# A minibinder against an HI0074 family protein, swap by swap

The starting design is an 84-residue minibinder that lays its third and fourth helices across a mostly helical face of its target, a bacterial nucleotidyltransferase substrate binding protein of the HI0074 family.

Target: MLRPVSKFEPMMKIDTTYLERCIAALERAYSLLIKSEVDTIEYDMFRSASIKEFEIILEQAGKLLRKALKPYFHSPKEVDRMVFKNVFRNAVLRDLITDEQCERWLQYRDNRNNTAHDYGVNFANETLVFLPQFIKDSMDLSAVLKNQNDQ

Starting design: DEKVLELVRKKIKETSGNPPIEKFFKELEDAVKDVDSKFEIPKIIMKFVREFQKENPSNSKLVRKLAKQVAILVHDIQKEFENQ

Structure prediction before any mutation:
């Protein structure tokens, strides 16, 4: 069994401020979206805002999680070279997320990667369907990353 | 899960004025009837959404209406799981 032995360097400070702001914006956009009528300008605005925040949060999740993983590796560049899938699987090994959360994060990425077949419309519709769980998963990740600063 | 079935049945009733969407939720009800796993239900729902999109490739208004109703359903299901 290999785990991060001890941390090779002091933990880098992980600034979750921008991630937290994006999650709050997504929550607001989503709440307004579900109150809006389809075929209105308001619906289109809140839909676009929700999709924008989803994409930003997904990018931030990978970026910040890499920062959290670096102290456990002898060569931090190894973490920078990890594909998204391996970043999240290593997060499971360090007990930062659960197996179930990891599976969902990979599905969120796969949904985005399959957009070439839907011309953006199907991507947007599918994104709206999983937003409630995505918001919760993002809040959980933000809390875990924030907690790393106290160690 | 009986709470999930209640929510789907509520959607069937709410969407009776839109036959393609009502049919979607009726078929969804049958698909989740014997499924108890909270991790499988969202996967089944997404599968049904993707099939609906494939069946209606030139009716973006209908698909947007479905997606909104499904998003509300998923939100309500998640709230039920959090209360357990």
């Amino acid at each position: 069994m290999l785990r991060p032995v001890s941390k090779f360097e002091p933990m880098m400070k992980i600034d979750t401020t921008y991630l937290e702001r994006c999650i709050a914006a997504l929550e607001r956009a989503y709440s307004l979206l579900i109150k809006s009528e389809v075929d209105t300008i308001e619906y289109d605005m809140f839909r676009s805002a929700s999709i924008k925040e989803f994409e930003i949060i997904l990018e931030q999740a990978g970026k910040l999680l890499r920062k959290a993983l670096k102290p456990y590796f002898h060569s931090p560049k190894e973490v920078d070279r990890m594909v998204f899938k391996n970043v999240f699987r290593n997060a499971v090994l360090r007990d930062l997320i659960t197996d179930e959360q990891c599976e969902r994060w990979l599905q969120y990425r796969d949904n985005r990667n399959n957009t070439a077949h839907d011309y953006g419309v199907n991507f947007a519709n599918e994104t709206l369907v999983f937003l409630p769980q995505f918001i919760k998963d993002s809040m959980d990740l933000s809390a875990v990353l924030k907690n790393q600063n106290d160690q | 899960d009986e709470k999930v079935l209640e929510l789907v049945r509520k959607k069937i009733k709410e969407t009776s004025g839109n036959p393609p969407i009502e049919k979607f939720f009726k078929e969804l009800e049958d698909a989740v009837k014997d499924v108890d796993s909270k991790f499988e239900i969202p996967k089944i729902i997404m599968k049904f959404v993707r099939e609906f999109q494939k069946e209606n490739p030139s009716n973006s208004k209908l698909v947007r209406k479905l997606a909104k109703q499904v998003a509300i359903l998923v939100h309500d299901i998640q709230k039920e799981f959090e209360n357990q």

On binder helix 3, Met46 rests against target Glu126, Val129 and Phe130, while Lys43 and Arg50 form salt bridges to target Glu103 and Glu126. Helix 4 runs from the target loop around Val38 and Asp39, past Ile34 and Tyr30, to Pro132.

All structures here are predicted, and each effect comes from comparing modelled interfaces, not from measurement. Every design is built on the best one so far, the template, and judged against it.

## Along helix 4

With R64V/V70I, predicted affinity falls sharply. Binder Arg64 gives up its salt bridge to target Asp39 for a valine against target Val38 and Tyr43, while Ile70 meets target Val129 as Val70 does. This pair alone cannot show which swap does the damage, and neither is kept.

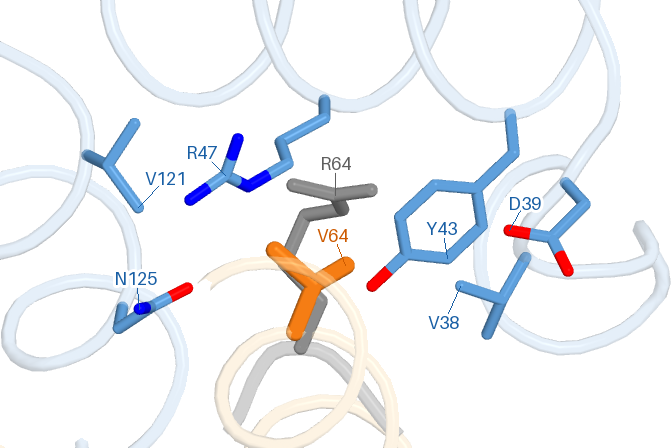
R64V beside target Val38, Asp39 and Tyr43, with the old side chain gray, the new one orange and target residues blue. These views use one predicted model apiece and draw its polar contacts as dashes; only those that persist from model to model count as bonds in the text.

K68R/Q78R underperforms in silico and is set aside. Binder Arg68 trades lysine's packing against target Ile34 for a hydrogen bond to its backbone. Arg78 keeps glutamine's hydrogen bond to the backbone of target Pro132 but loses the one to Gln133. Either loss could matter.

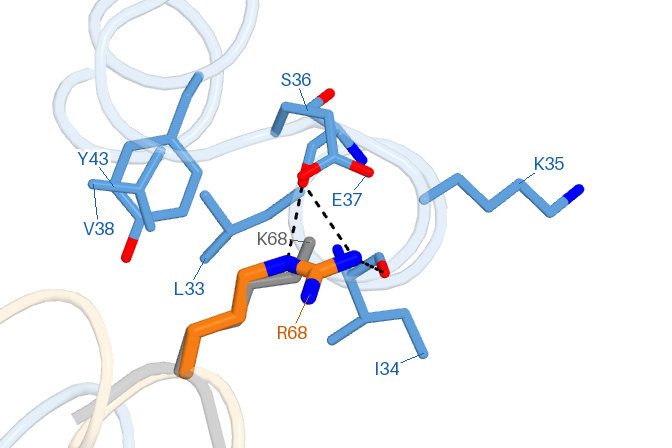
K68R with target Ile34, Ser36, Val38 and Tyr43.

V70I on its own is expected to reduce affinity greatly, so the binder keeps Val70. Both side chains touch target Val129, and the contacts don't explain why one more carbon costs so much. This swap could, however, account for the first design's drop without any help from R64V.

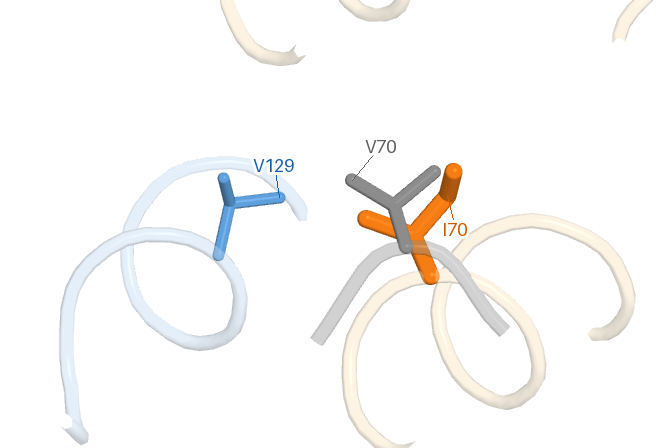
V70I next to target Val129.

K61N/E82L leaves predicted affinity about level. At one end of the helix, a salt bridge to target Asp39 becomes a hydrogen bond from Asn61. At the other, Leu82 settles against target Lys136, which the glutamate only grazes. The effects may be small or may cancel, and the template stays.

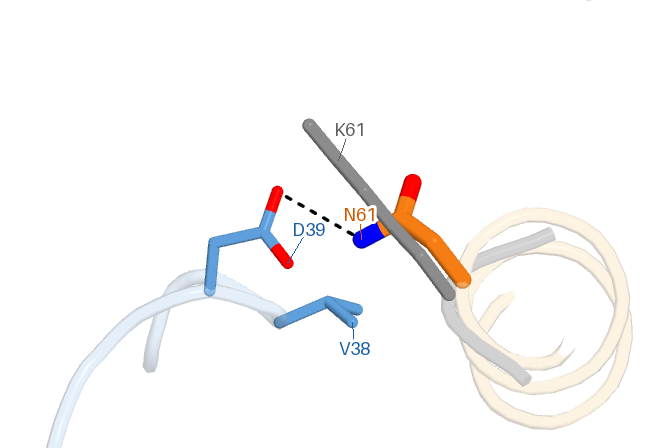
K61N facing target Val38 and Asp39.

## Around target Pro132 and the edges of the site

With F39N/V74S, predicted affinity rises. Binder Phe39 lies against target Glu100, whereas Asn39 only brushes Glu100 and Arg104. At binder position 74, packing against target Pro132 gives way to a hydrogen bond from serine to the backbone of target Val129. Binder Ala71 also gains contact with target Tyr30 and Leu128, though Val63 and Gln78 each lose an interaction.

A small hydroxyl may let helix 4 sit closer, and a charged patch may suit asparagine better than a phenyl ring, but the credit cannot be divided. Both swaps enter the template.

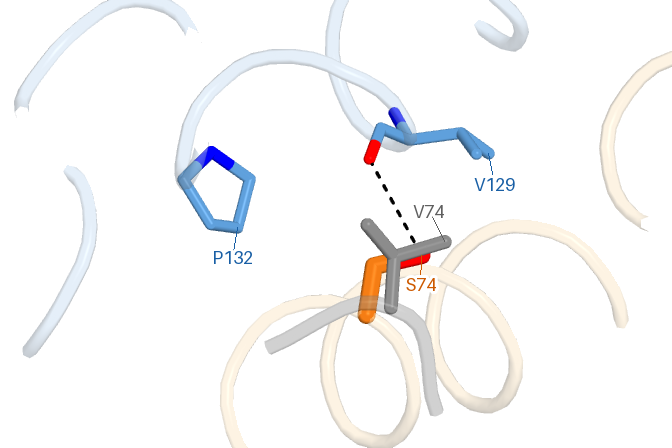
V74S with target Val129 and Pro132.

Q78F performs much like the new template in silico and is not adopted. The ring keeps glutamine's contacts with target Pro132 and Gln133 and also reaches Lys136. Helix 3 gains some packing while binder Val70 leaves target Val129, with no apparent net benefit.

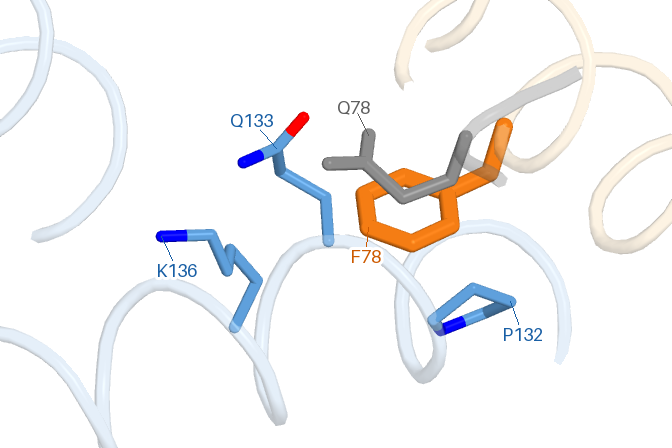
Q78F against target Pro132, Gln133 and Lys136.

K65E is expected to have little effect on affinity. In this template either side chain only skims target Val38, which probably explains why reversing the charge goes unnoticed. The binder retains Lys65.

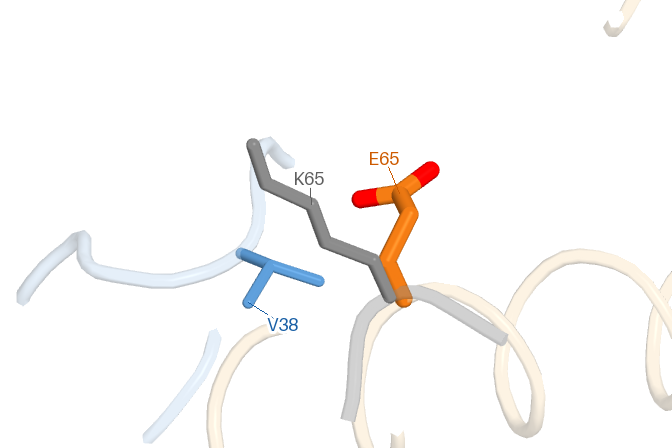
K65E near target Val38.

Predicted affinity falls with E82I, and the swap is dropped. Binder Glu82 by now rests on target Lys136. Isoleucine does too, but it lacks the complementary charge, and binder Ala71 loses its packing against target Tyr30. Since leucine is tolerated here in an earlier pair, isoleucine's β-branching, which suits a helix less well, may matter more than the lost charge.

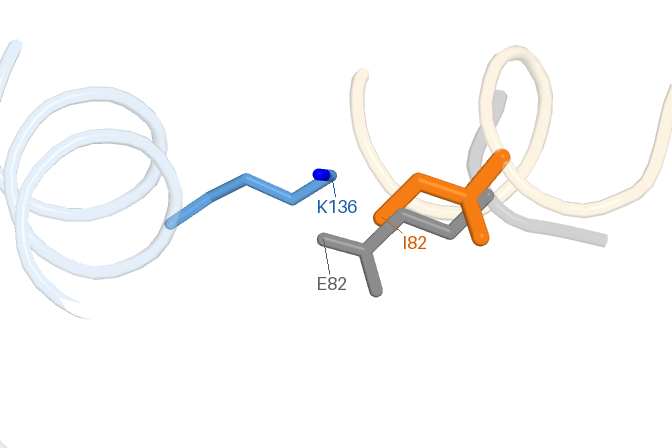
E82I alongside target Lys136.

## The middle of helix 3

M46F outperforms the template in silico and is carried forward. Like methionine, the ring touches target Glu126 and Phe130, but it exchanges Val129 for Asn111. Binder Ile45 takes up target Val129 as Val70 lets go, and binder Pro42 and Asn39 close on target Phe130 and Arg104, respectively. A broad, rigid side chain seems to seat the whole helix better.

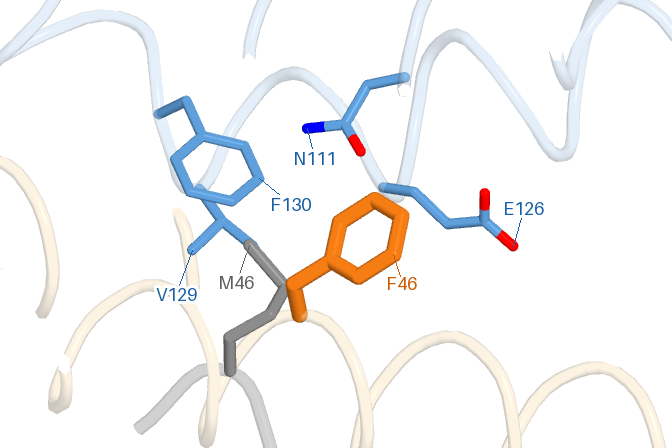
M46F among target Asn111, Glu126, Val129 and Phe130.

K43M hardly moves predicted affinity. The lysine's salt bridge to target Glu103 is replaced by methionine packing against target Gln107, so that charge pair appears replaceable. Lys43 remains in the template.

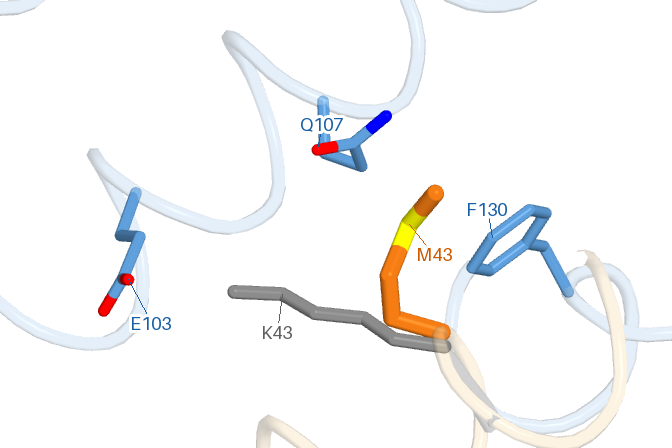
K43M with target Glu103, Gln107 and Phe130.

## The alanines of helix 4

K38Q/A67G roughly matches the template in silico and is not kept. Binder position 38, in a loop, scarcely reaches target Gln133 either way. Gly67 gives up most of alanine's contact with target Asn125, and binder Lys61 loses its salt bridge. New backbone hydrogen bonds from binder Val63 and Lys68 to target Asn125 and Tyr43 may compensate.

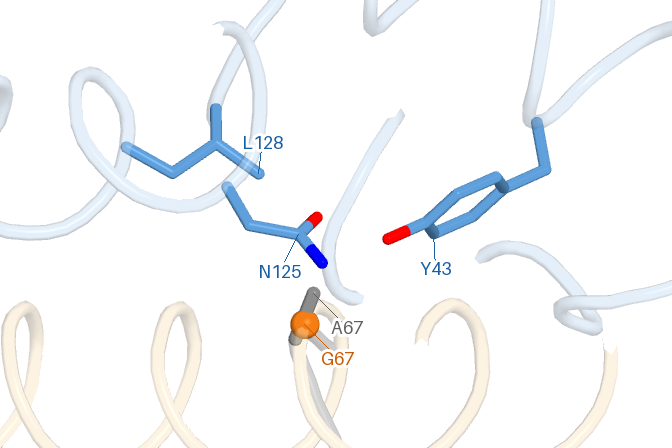
A67G near target Tyr43, Asn125 and Leu128.

A71Y/H75V underperforms badly in silico and is discarded. In the template, binder Ala71 nestles against target Tyr30 and Leu128, its backbone hydrogen-bonded to Tyr30, and His75 leans on target Ile34. The variant cannot be placed reliably on the target, so its contacts are unknown. Crowding by tyrosine is plausible, but losing the histidine may also count.

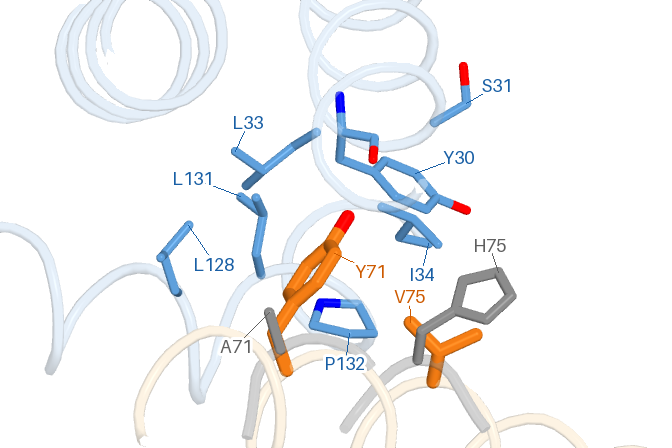
A71Y/H75V with target Tyr30, Ile34, Leu128 and Pro132.

For N39K/A71V, predicted affinity falls steeply, and the template stands. Again there is no trustworthy model of the complex. Binder Asn39 hydrogen-bonds to target Arg104 in the template, and a lysine there could be repelled. Still, both of these designs enlarge Ala71, which suggests, without isolating it, that there is little room beside target Tyr30 and Leu128.

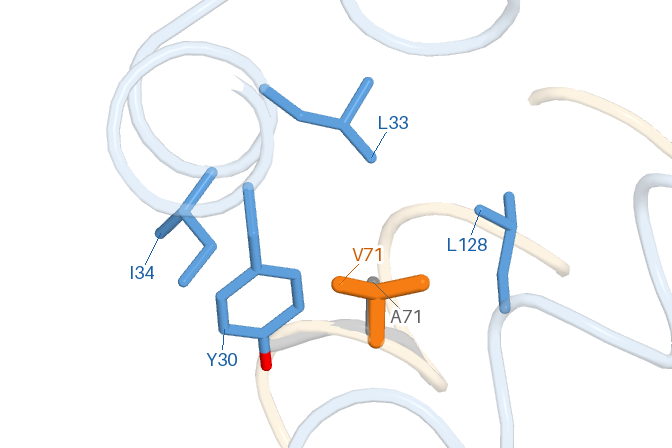
A71V among target Tyr30, Leu33, Ile34 and Leu128.

## The charge pairs of helix 3

K43H/R50Q is expected to leave affinity much as it is, and is not taken up. The salt bridges to target Glu103 and Glu126 both disappear. Binder His43 makes only glancing contact with target Phe130, Gln50 still lies against target Glu126, and the backbone of binder Lys38 gains a hydrogen bond to target Gln133. Surface ion pairs often yield little once desolvation is paid for, and that may be so here.

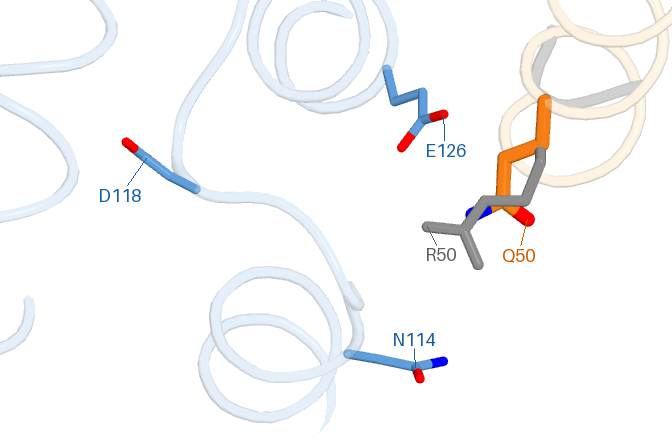
R50Q with target Asn114, Asp118 and Glu126.

## Target Ile34 and the adjoining loop

I72L is expected to reduce affinity by a wide margin, so the binder keeps Ile72. Both isomers touch target Ile34, and the contacts offer no explanation. The exact shape of the side chain may matter, either at the interface or within the binder's fold.

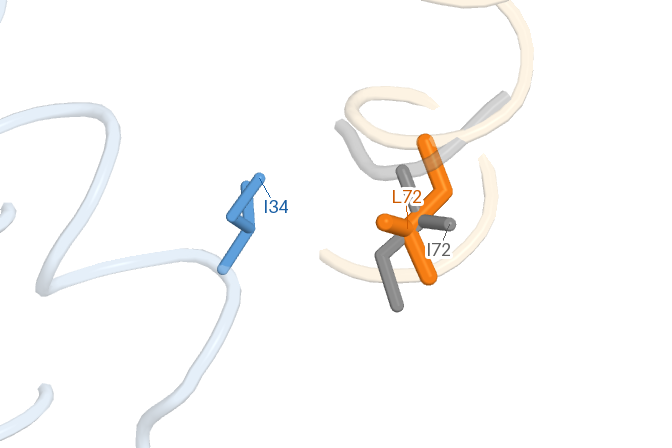
I72L against target Ile34.

P42M/K68Y underperforms in silico and is left behind. Binder position 42 shifts from target Phe130 to Val129. Tyr68 preserves the lysine's contacts with target Ser36, Val38 and Tyr43 and adds packing against Ile34 and Ser36, while binder Lys61 loses its salt bridge to target Asp39. The added contact evidently does not pay off, though either swap could be responsible.

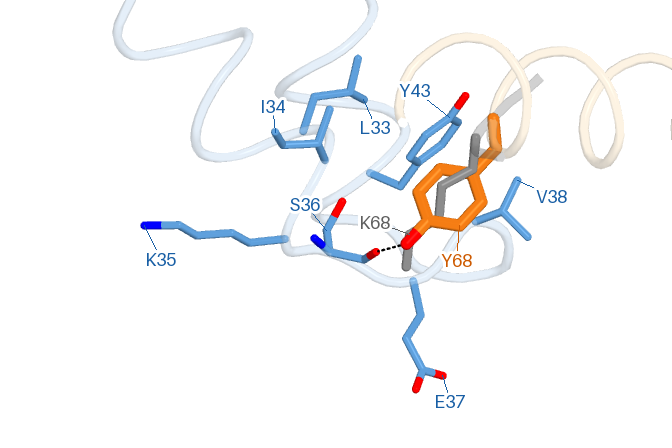
K68Y beside target Ile34, Ser36, Val38 and Tyr43.

With V63K/R64V, predicted affinity rises, and both swaps join the template. Binder Val63 hardly reaches target Asn125, whereas the longer Lys63 hydrogen-bonds to target Asn122. Val64 forgoes arginine's hydrogen bond to the backbone of target Val38 and instead offers a nonpolar surface to Val38 and Tyr43. Target Asp39 loses its salt bridges to both binder Arg64 and Lys61.

Packing and a new hydrogen bond apparently outweigh those charge pairs, although neither swap is tested alone. The result also supports V70I as the main liability in the first design.

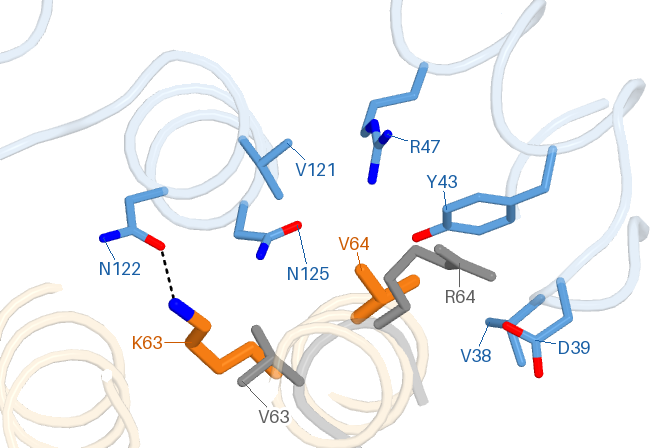
V63K/R64V with target Val38, Asp39, Tyr43, Asn122 and Asn125.

## The whole interface

The best design overall carries F39N/M46F/V63K/R64V/V74S. It far outperforms the start in silico, and its interface is predicted with confidence.

Final design: DEKVLELVRKKIKETSGNPPIEKFFKELEDAVKDVDSKNEIPKIIFKFVREFQKENPSNSKLKVKLAKQVAILSHDIQKEFENQ

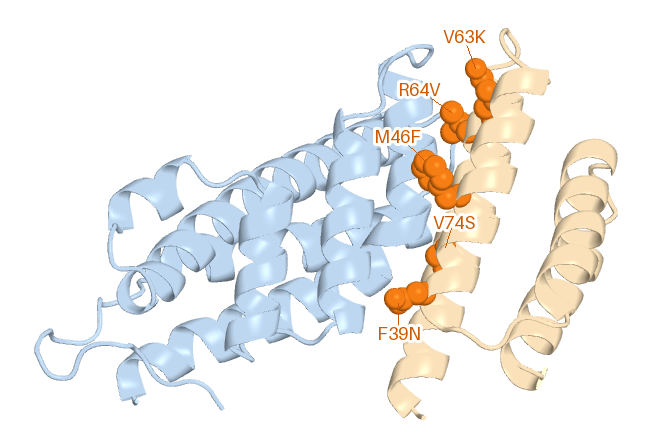
The final complex, with the target pale blue, the binder pale orange and side chains that differ from the start as orange spheres.

On binder helix 3, the predictions favor a phenylalanine at 46 against target Asn111, Glu126 and Phe130, the only gain traced to a single swap. They also favor two pairs. One combines a neutral polar residue at 39, hydrogen-bonding around target Arg104, with a small hydroxyl at 74 for the backbone of target Val129. The other combines a long hydrogen-bond donor at 63 for target Asn122 with a compact hydrophobe at 64 against target Val38 and Tyr43. The binder's charges at 43, 50, 61 and 65 look negotiable.

Helix 4 is otherwise demanding about shape. The predictions favor keeping Val70 and Ile72, where even conservative swaps are costly, and avoiding isoleucine at 82. Less certainly, because the evidence comes from paired swaps, they favor keeping Lys68 against the target loop and placing nothing larger than alanine at 71.